Designing a small helical binder for PurQ

How can a small protein grip a surface where oily and charged side chains lie side by side? It has to cover the former without leaving the latter stranded, cut off from water and short of a partner. That was the problem posed by this site on PurQ, a subunit of phosphoribosylformylglycinamidine synthase from Pyrococcus furiosus.

The target sequence was: MVKFAVVVFPGTNCDFETVEAIKRAGGKAERVWYKDSIKDYDGVVIPGGFSYADYLRAGAIAARQRIMEEIRELAEEGRPILGICNGFQILTEAGLLPGALRPNKIPRFLCKWVHLKVVDVRTPFTYLYEEGEVVRMPIAHAEGNYYIDDPSKVRIVFQYSDEKGSITEEANPNGSVLNIAGVANMEGNILGMMPHPERASHYFLGSEDGLKVFKGMVEWVRS

The 91-residue binder began as: SKAEEARKLALYLLYKFQEFLGEKFGKDIREVEEVMSELQNFVSDNINLIPITPDDVKRGIRELIVEGKYDSAREAGEAFREYIRRLIGRR

This is the structural model for those sequences.
Amino acid sequence: MVKFAVVVFPGTNCDFETVEAIKRAGGKAERVWYKDSIKDYDGVVIPGGFSYADYLRAGAIAARQRIMEEIRELAEEGRPILGICNGFQILTEAGLLPGALRPNKIPRFLCKWVHLKVVDVRTPFTYLYEEGEVVRMPIAHAEGNYYIDDPSKVRIVFQYSDEKGSITEEANPNGSVLNIAGVANMEGNILGMMPHPERASHYFLGSEDGLKVFKGMVEWVRS
Amino acid sequence: SKAEEARKLALYLLYKFQEFLGEKFGKDIREVEEVMSELQNFVSDNINLIPITPDDVKRGIRELIVEGKYDSAREAGEAFREYIRRLIGRR
């Protein structure tokens, strides 16, 4: 049974859904406090949450925690690392993914369902999707506006799209470069994404379109 | 199971209410973010105690979202918590 660490920082509050999604994917998940060690885990999820304190709002402080050193080591071993929403921000601040997340182009907290086109299916997180598949996942953020100078330095994995998969300005909720909703490092084992796959892992919550992210991770490590 | 169904229903109502908060009060970013976080934690802390049914979800959407009148996200959040407390107190 593959085992994933679901990292808990102060302000994390989607860790329950993340644990449940990994269980539905056939894996084991343990919540691990950010001051504890994760060296014995097969992969890592940094879940979403509302950054409560200015302490964690300075992503550089979170990125310098000892646990981020262990995450880097696991990533260098080829283990899957997933950062969701706030977790994506932490990955960019830690230098594990290039780019930055900026305030939404229209200064608003967005909380809604969006369509995403799956454009790279050659990662542990996406190989169970069909290339060009259109999926639905919710977003909940005010700072989801991804920026990168040179997009060739990342693998674009998810793009905001309309329901037919068209990459349009209207489908871009936050002003991200190239409608980017999620990127992976060049090796493909580190994924940062703003939509919440853990909140789209059961049809009752609105869709199961996010479950394949977690199933891919579990099956990848098992293989 | 009925317990698993109740947990899913509670999360569904929470997420529908958060969508409403974003739609209605999203310009007040800090307050909305704080209220959404507080509501998430409130539901999570009580997830196994909320005896919610499909009819409770339907009534909650009607009372809290469709008919609800609020001057702020914080006032709306207080209404949501009171609704959940009434469900818990029914036990």

Every structure and every verdict on binding here came from computation, with no experiment behind it. The binder faced the target with its first two helices and the loop between them. At each step, a script made replacements in the best design so far. Replaced residues are always the binder's, and the partners they touch are the target's.

The first step combined G22A, K27D and Q40N. G22, late in helix 1, made a backbone hydrogen bond to target R108; K27, in the loop, grazed P107 and R108; and Q40, in helix 2, hydrogen-bonded to E17 and the backbone of N13. Predicted binding was stronger, and all three were kept. A22 added packing against F109 and C111, D27 formed a salt bridge with R108, and N40 lay against N13 and F50 without the old hydrogen bonds. The added methyl group and complementary charge probably outweighed that loss.

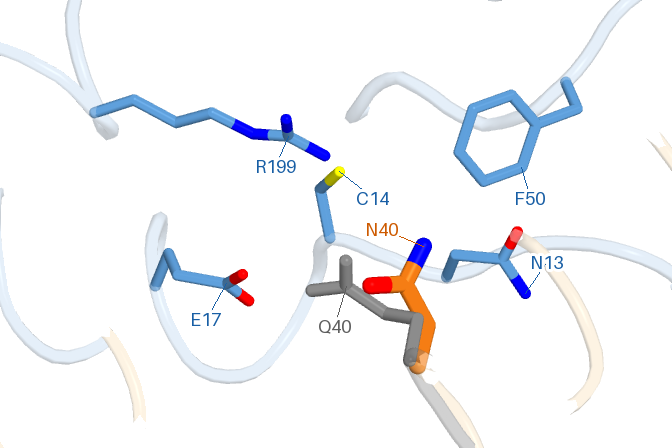
Q40N near target N13, E17 and F50, with the old side chain gray, the new one orange and target residues blue. Throughout, dashed lines are the polar contacts of just the one model drawn; only those that persist from model to model count as bonds in the text.

Next came N40Q and S44K, both in helix 2. N40 had rested on N13 and F50, while S44 had no lasting partner. The modelled interface improved slightly, and both were carried forward. Glutamine recovered its hydrogen bonds and added one to R199, while K44 paired with D15 and lay against F16. Longer reach may have helped at either position.

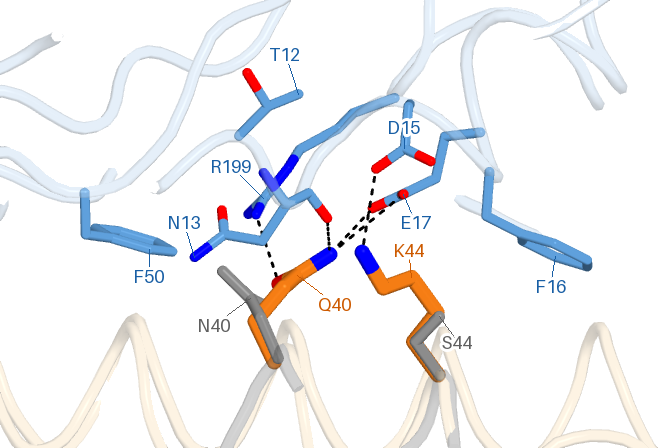
N40Q and S44K with target N13, D15, F16, E17 and R199.

The third step tried E19M, A22S and M36I. E19 had touched C111 and hydrogen-bonded to W113, A22 sat against F109 and C111, and M36 against F50 and F109. Predicted affinity hardly moved, so none was kept. M19 packed along C111, K112 and W113, S22 hydrogen-bonded to the target backbone, and I36 lost F50. Gains and losses may have cancelled.

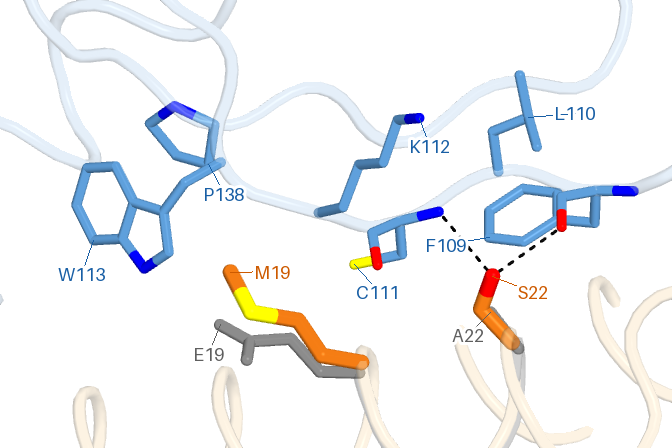
A22S and E19M beside target F109, C111, K112 and W113.

Then came K8Y and P54E. K8, in helix 1, had hydrogen-bonded to H202 and leaned on it and F204; P54, in helix 3, had no regular contact. This design was predicted to bind slightly more tightly and became the best design so far. Y8 covered H202, F204 and L205, whereas E54 only brushed F204. A ring plausibly suited that largely nonpolar patch, though it was never tested alone.

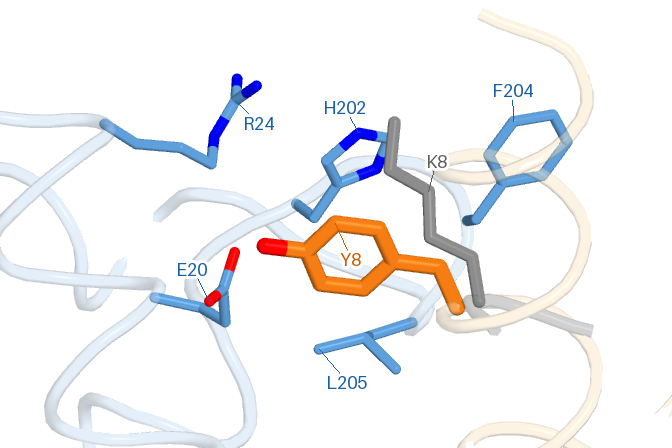
K8Y with target H202, F204 and L205.

The fifth step made E33M, M36A and E82R. In helix 2, E33 had paired with R57 and touched F109, and M36 had contacted F50 and F109; E82, in helix 4, had no partner. The modelled interaction stayed about level, and the replacements were dropped. M33 spread over F50, Y52 and F109, while A36 retained only F50. New packing perhaps offset the lost salt bridge.

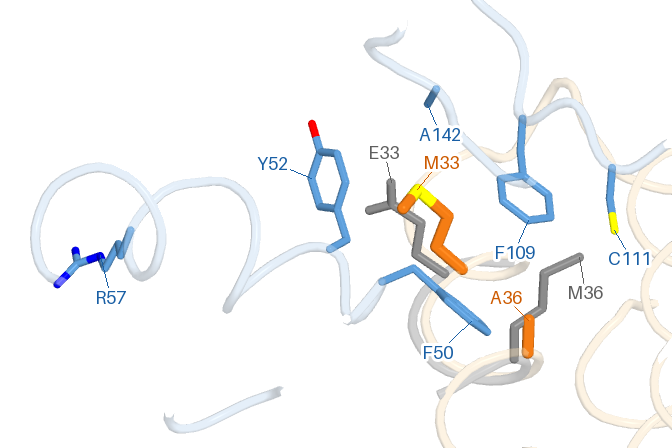
E33M and M36A among target F50, Y52, R57 and F109.

E34L and M36F followed, altering a glutamate that lay on Y52 and the methionine against F50 and F109. Predicted binding was much the same, and neither was retained. L34 still met Y52, and F36 additionally reached C111, A140 and R199. The contacts did not explain why that wider coverage brought no benefit.

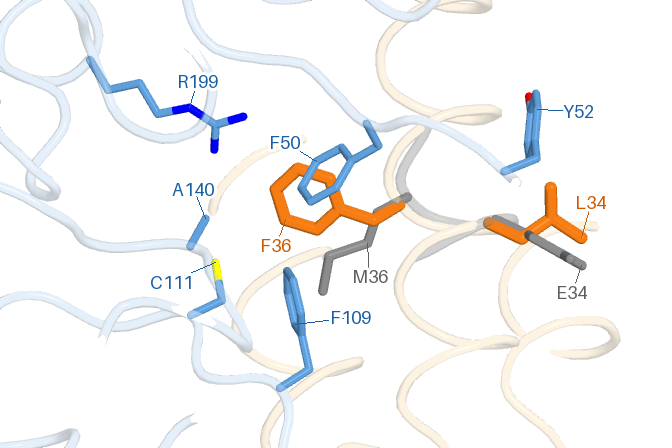
M36F and E34L with target F50, Y52, F109 and C111.

The seventh step brought Q18D, I47L and E54Y. Q18, in helix 1, had touched F50 and hydrogen-bonded to R199; I47, in helix 2, lay on F16; and E54 skimmed F204. With predicted affinity essentially unchanged, these were set aside. D18 only grazed C111, L47 kept F16, and Y54 found no stable partner. The glutamine's contacts appeared dispensable.

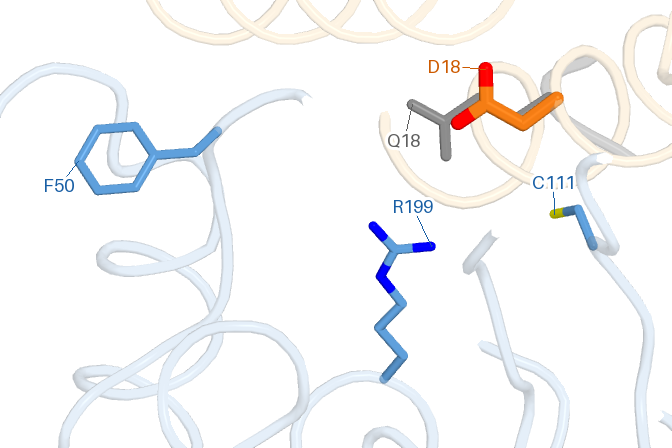
Q18D near target F50, C111 and R199.

Y15F was then paired with E54I. Y15, in helix 1, had nestled against E17, R199 and L205 and hydrogen-bonded to E17; E54 sat at the fringe. The modelled interface neither improved nor deteriorated appreciably, and the pair was not kept. F15 preserved the packing without the hydrogen bond, and I54 made no lasting contact. The hydroxyl therefore seemed to contribute little.

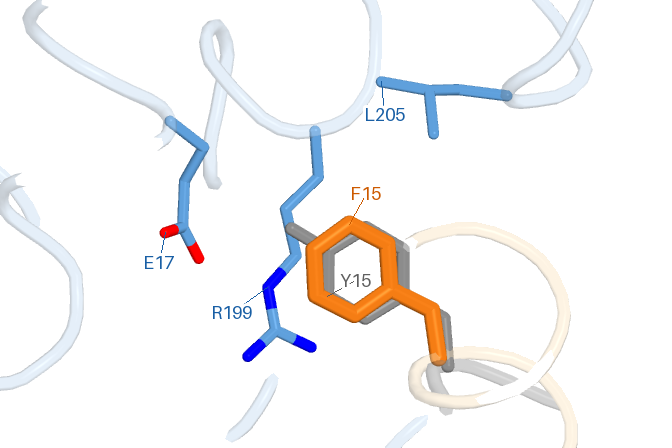
Y15F with target E17, R199 and L205.

The ninth step introduced K2E in helix 1 and R81K and E82R in helix 4, where none of the old residues consistently touched the target. Predicted binding held steady, and the best design so far stood. The new side chains found no partners either, presumably lying too far away for their charges to matter.

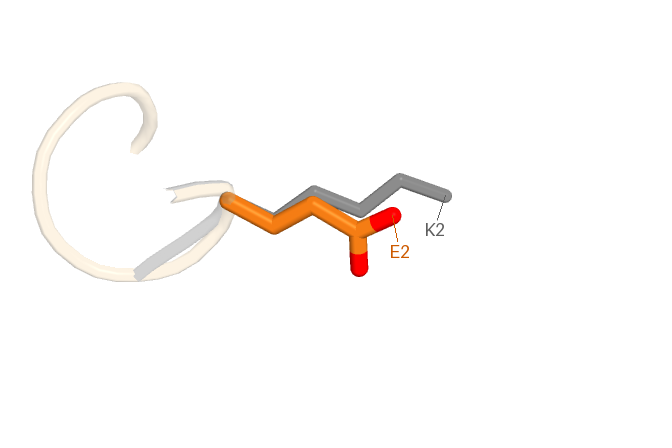
K2E, with no target residue near enough to be drawn.

Q18M and Q40M replaced two glutamines that both touched F50 and hydrogen-bonded to R199 and E17, respectively. Little changed in predicted affinity, and both were discarded. M18 made only glancing contacts, M40 still packed against N13 and F50, and binder K44 lost its salt bridge. Why those polar losses cost so little was unclear.

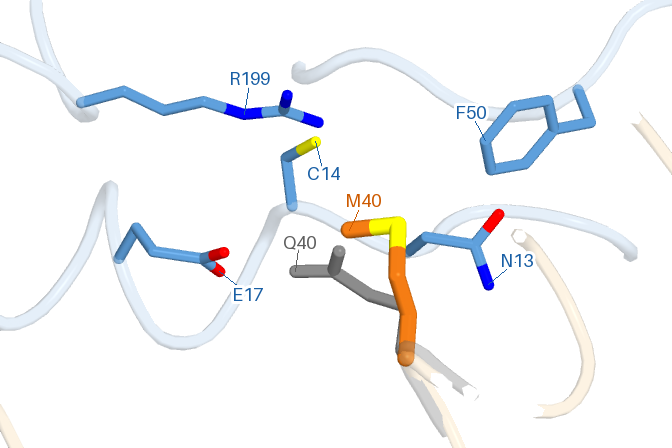
Q40M beside target N13, E17 and F50.

The eleventh step joined E23D, E33M and K44R. The backbone of E23 had bonded to R108, while E33 paired with R57 and K44 with D15. The modelled interaction was about as strong as before, so nothing was adopted. D23 kept the backbone bond, M33 again exchanged its salt bridge for aromatic neighbours, and R44 held D15 and F16 while adding a bond to the backbone of T12. These looked like roughly even trades.

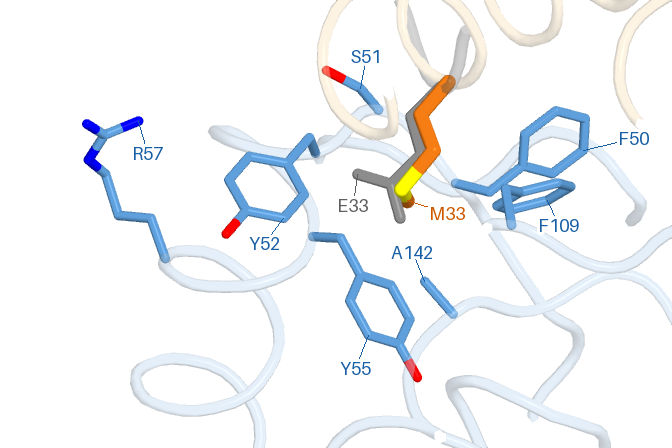
E33M with target F50, Y52, R57 and F109.

Next were Y8Q, Q18I and M36W. Y8 had covered H202, F204 and L205, Q18 had met F50 and R199, and M36 had met F50 and F109. Predicted binding was weaker, and the set was rejected. Q8 lost L205, I18 touched C111 instead of its former partners, and W36 added A140. Reduced packing at position 8 or the bulk of tryptophan might have been responsible, but the effects could not be separated.

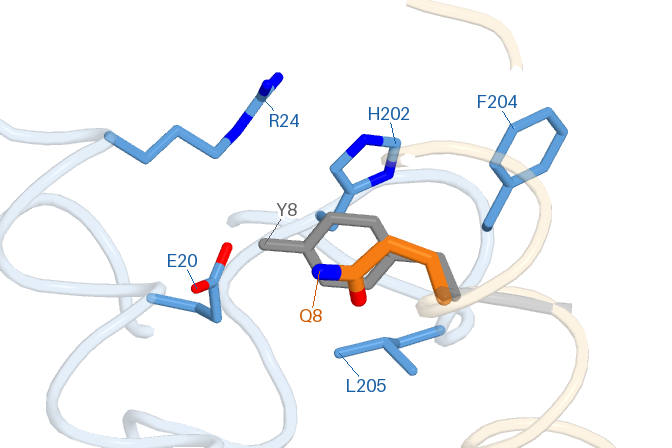
Y8Q near target H202, F204 and L205.

The thirteenth step changed the same tyrosine and glutamine, as Y8V and Q18K, together with S37F in helix 2. S37 had hydrogen-bonded to N13 and touched F50. The design was predicted to bind more weakly and was left behind. V8 kept the tyrosine's partners, although binder L9 lost F204. K18 sat close to the positive R199, and F37 gained packing but gave up the hydrogen bond. Charge repulsion was one plausible cause among several.

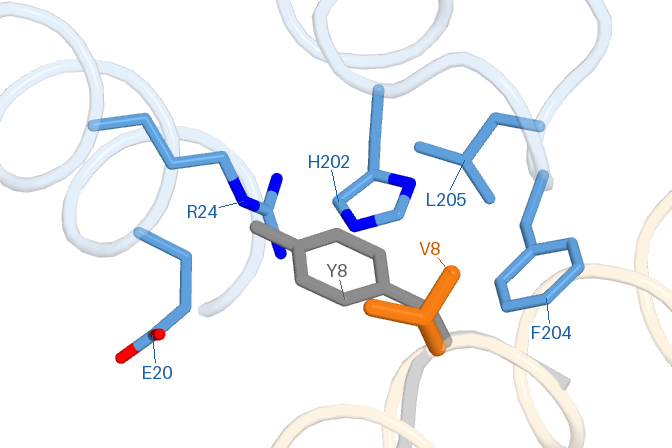
Y8V beside target H202, F204 and L205.

Y15E and E54V then replaced the ring lying against E17, R199 and L205 and the glutamate skimming F204. The modelled interface deteriorated, and neither was kept. E15 formed a salt bridge with R199 but lost the ring's packing, while V54 had no steady partner. Since other nonpolar residues had been tolerated at 54, the likelier cause was exchanging the ring for an acid near target E17.

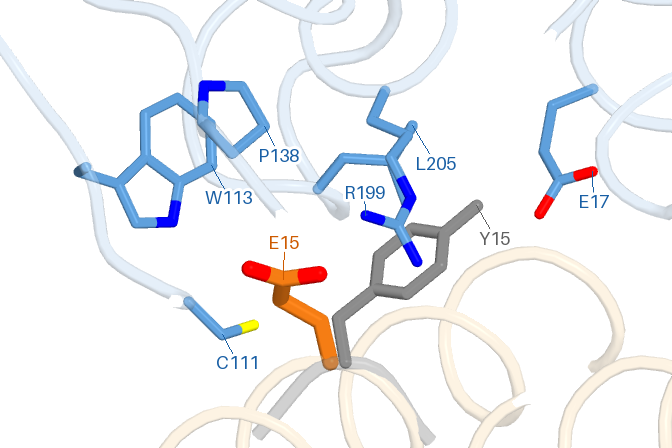
Y15E with target E17, R199 and L205.

The fifteenth step tried E5W, Y8M and K24E along helix 1. E5 had rested on F204, Y8 on H202, F204 and L205, and K24 had scarcely reached R108. Predicted affinity remained similar, and the replacements were not taken up. Each new residue kept its predecessor's partners, suggesting that methionine could stand in for the ring at position 8.

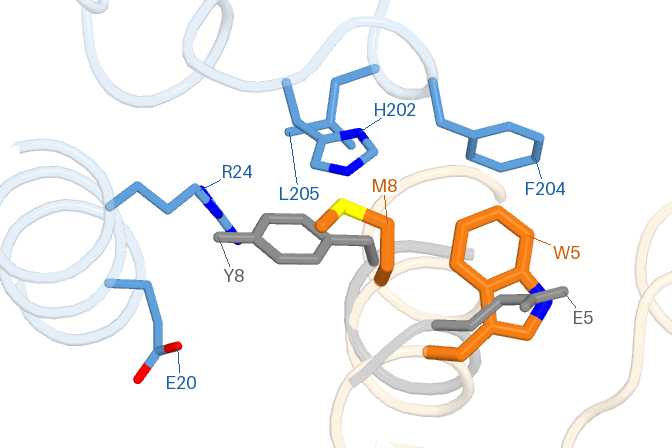
Y8M and E5W near target H202, F204 and L205.

The best design overall thus came from the fourth step. It carried K8Y, G22A, K27D, S44K and P54E, with Q40 restored. Its predicted binding was far stronger than that of the starting design, and its interface was modelled with confidence.

Its sequence was: SKAEEARYLALYLLYKFQEFLAEKFGDDIREVEEVMSELQNFVKDNINLIPITEDDVKRGIRELIVEGKYDSAREAGEAFREYIRRLIGRR

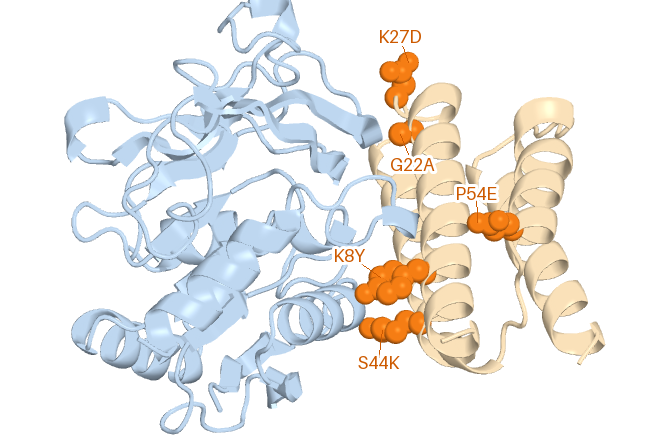
The final complex, with the target pale blue, the binder pale orange and side chains that differ from the start as orange spheres.

What, then, did this target want? Along binder helix 1, the predictions favored an aromatic ring at 15 against target E17, R199 and L205, a sizeable, largely nonpolar residue such as tyrosine or methionine at 8, and a small side chain at 22 beside target F109 and C111. They also favored an acid at 27 facing target R108, glutamine or the similarly long methionine at 40, and a positive residue at 44 near target D15. Binder positions 33 and 36 accepted varied side chains against the target's aromatic rings, though extra packing there brought no evident gain.

Because replacements came in groups, these preferences remained inferences, as did the warnings. The predictions argued most clearly against an acid at 15, and more tentatively against a positive charge at 18 near target R199, or a small or polar residue at 8 combined with a bulky ring at 36 or 37.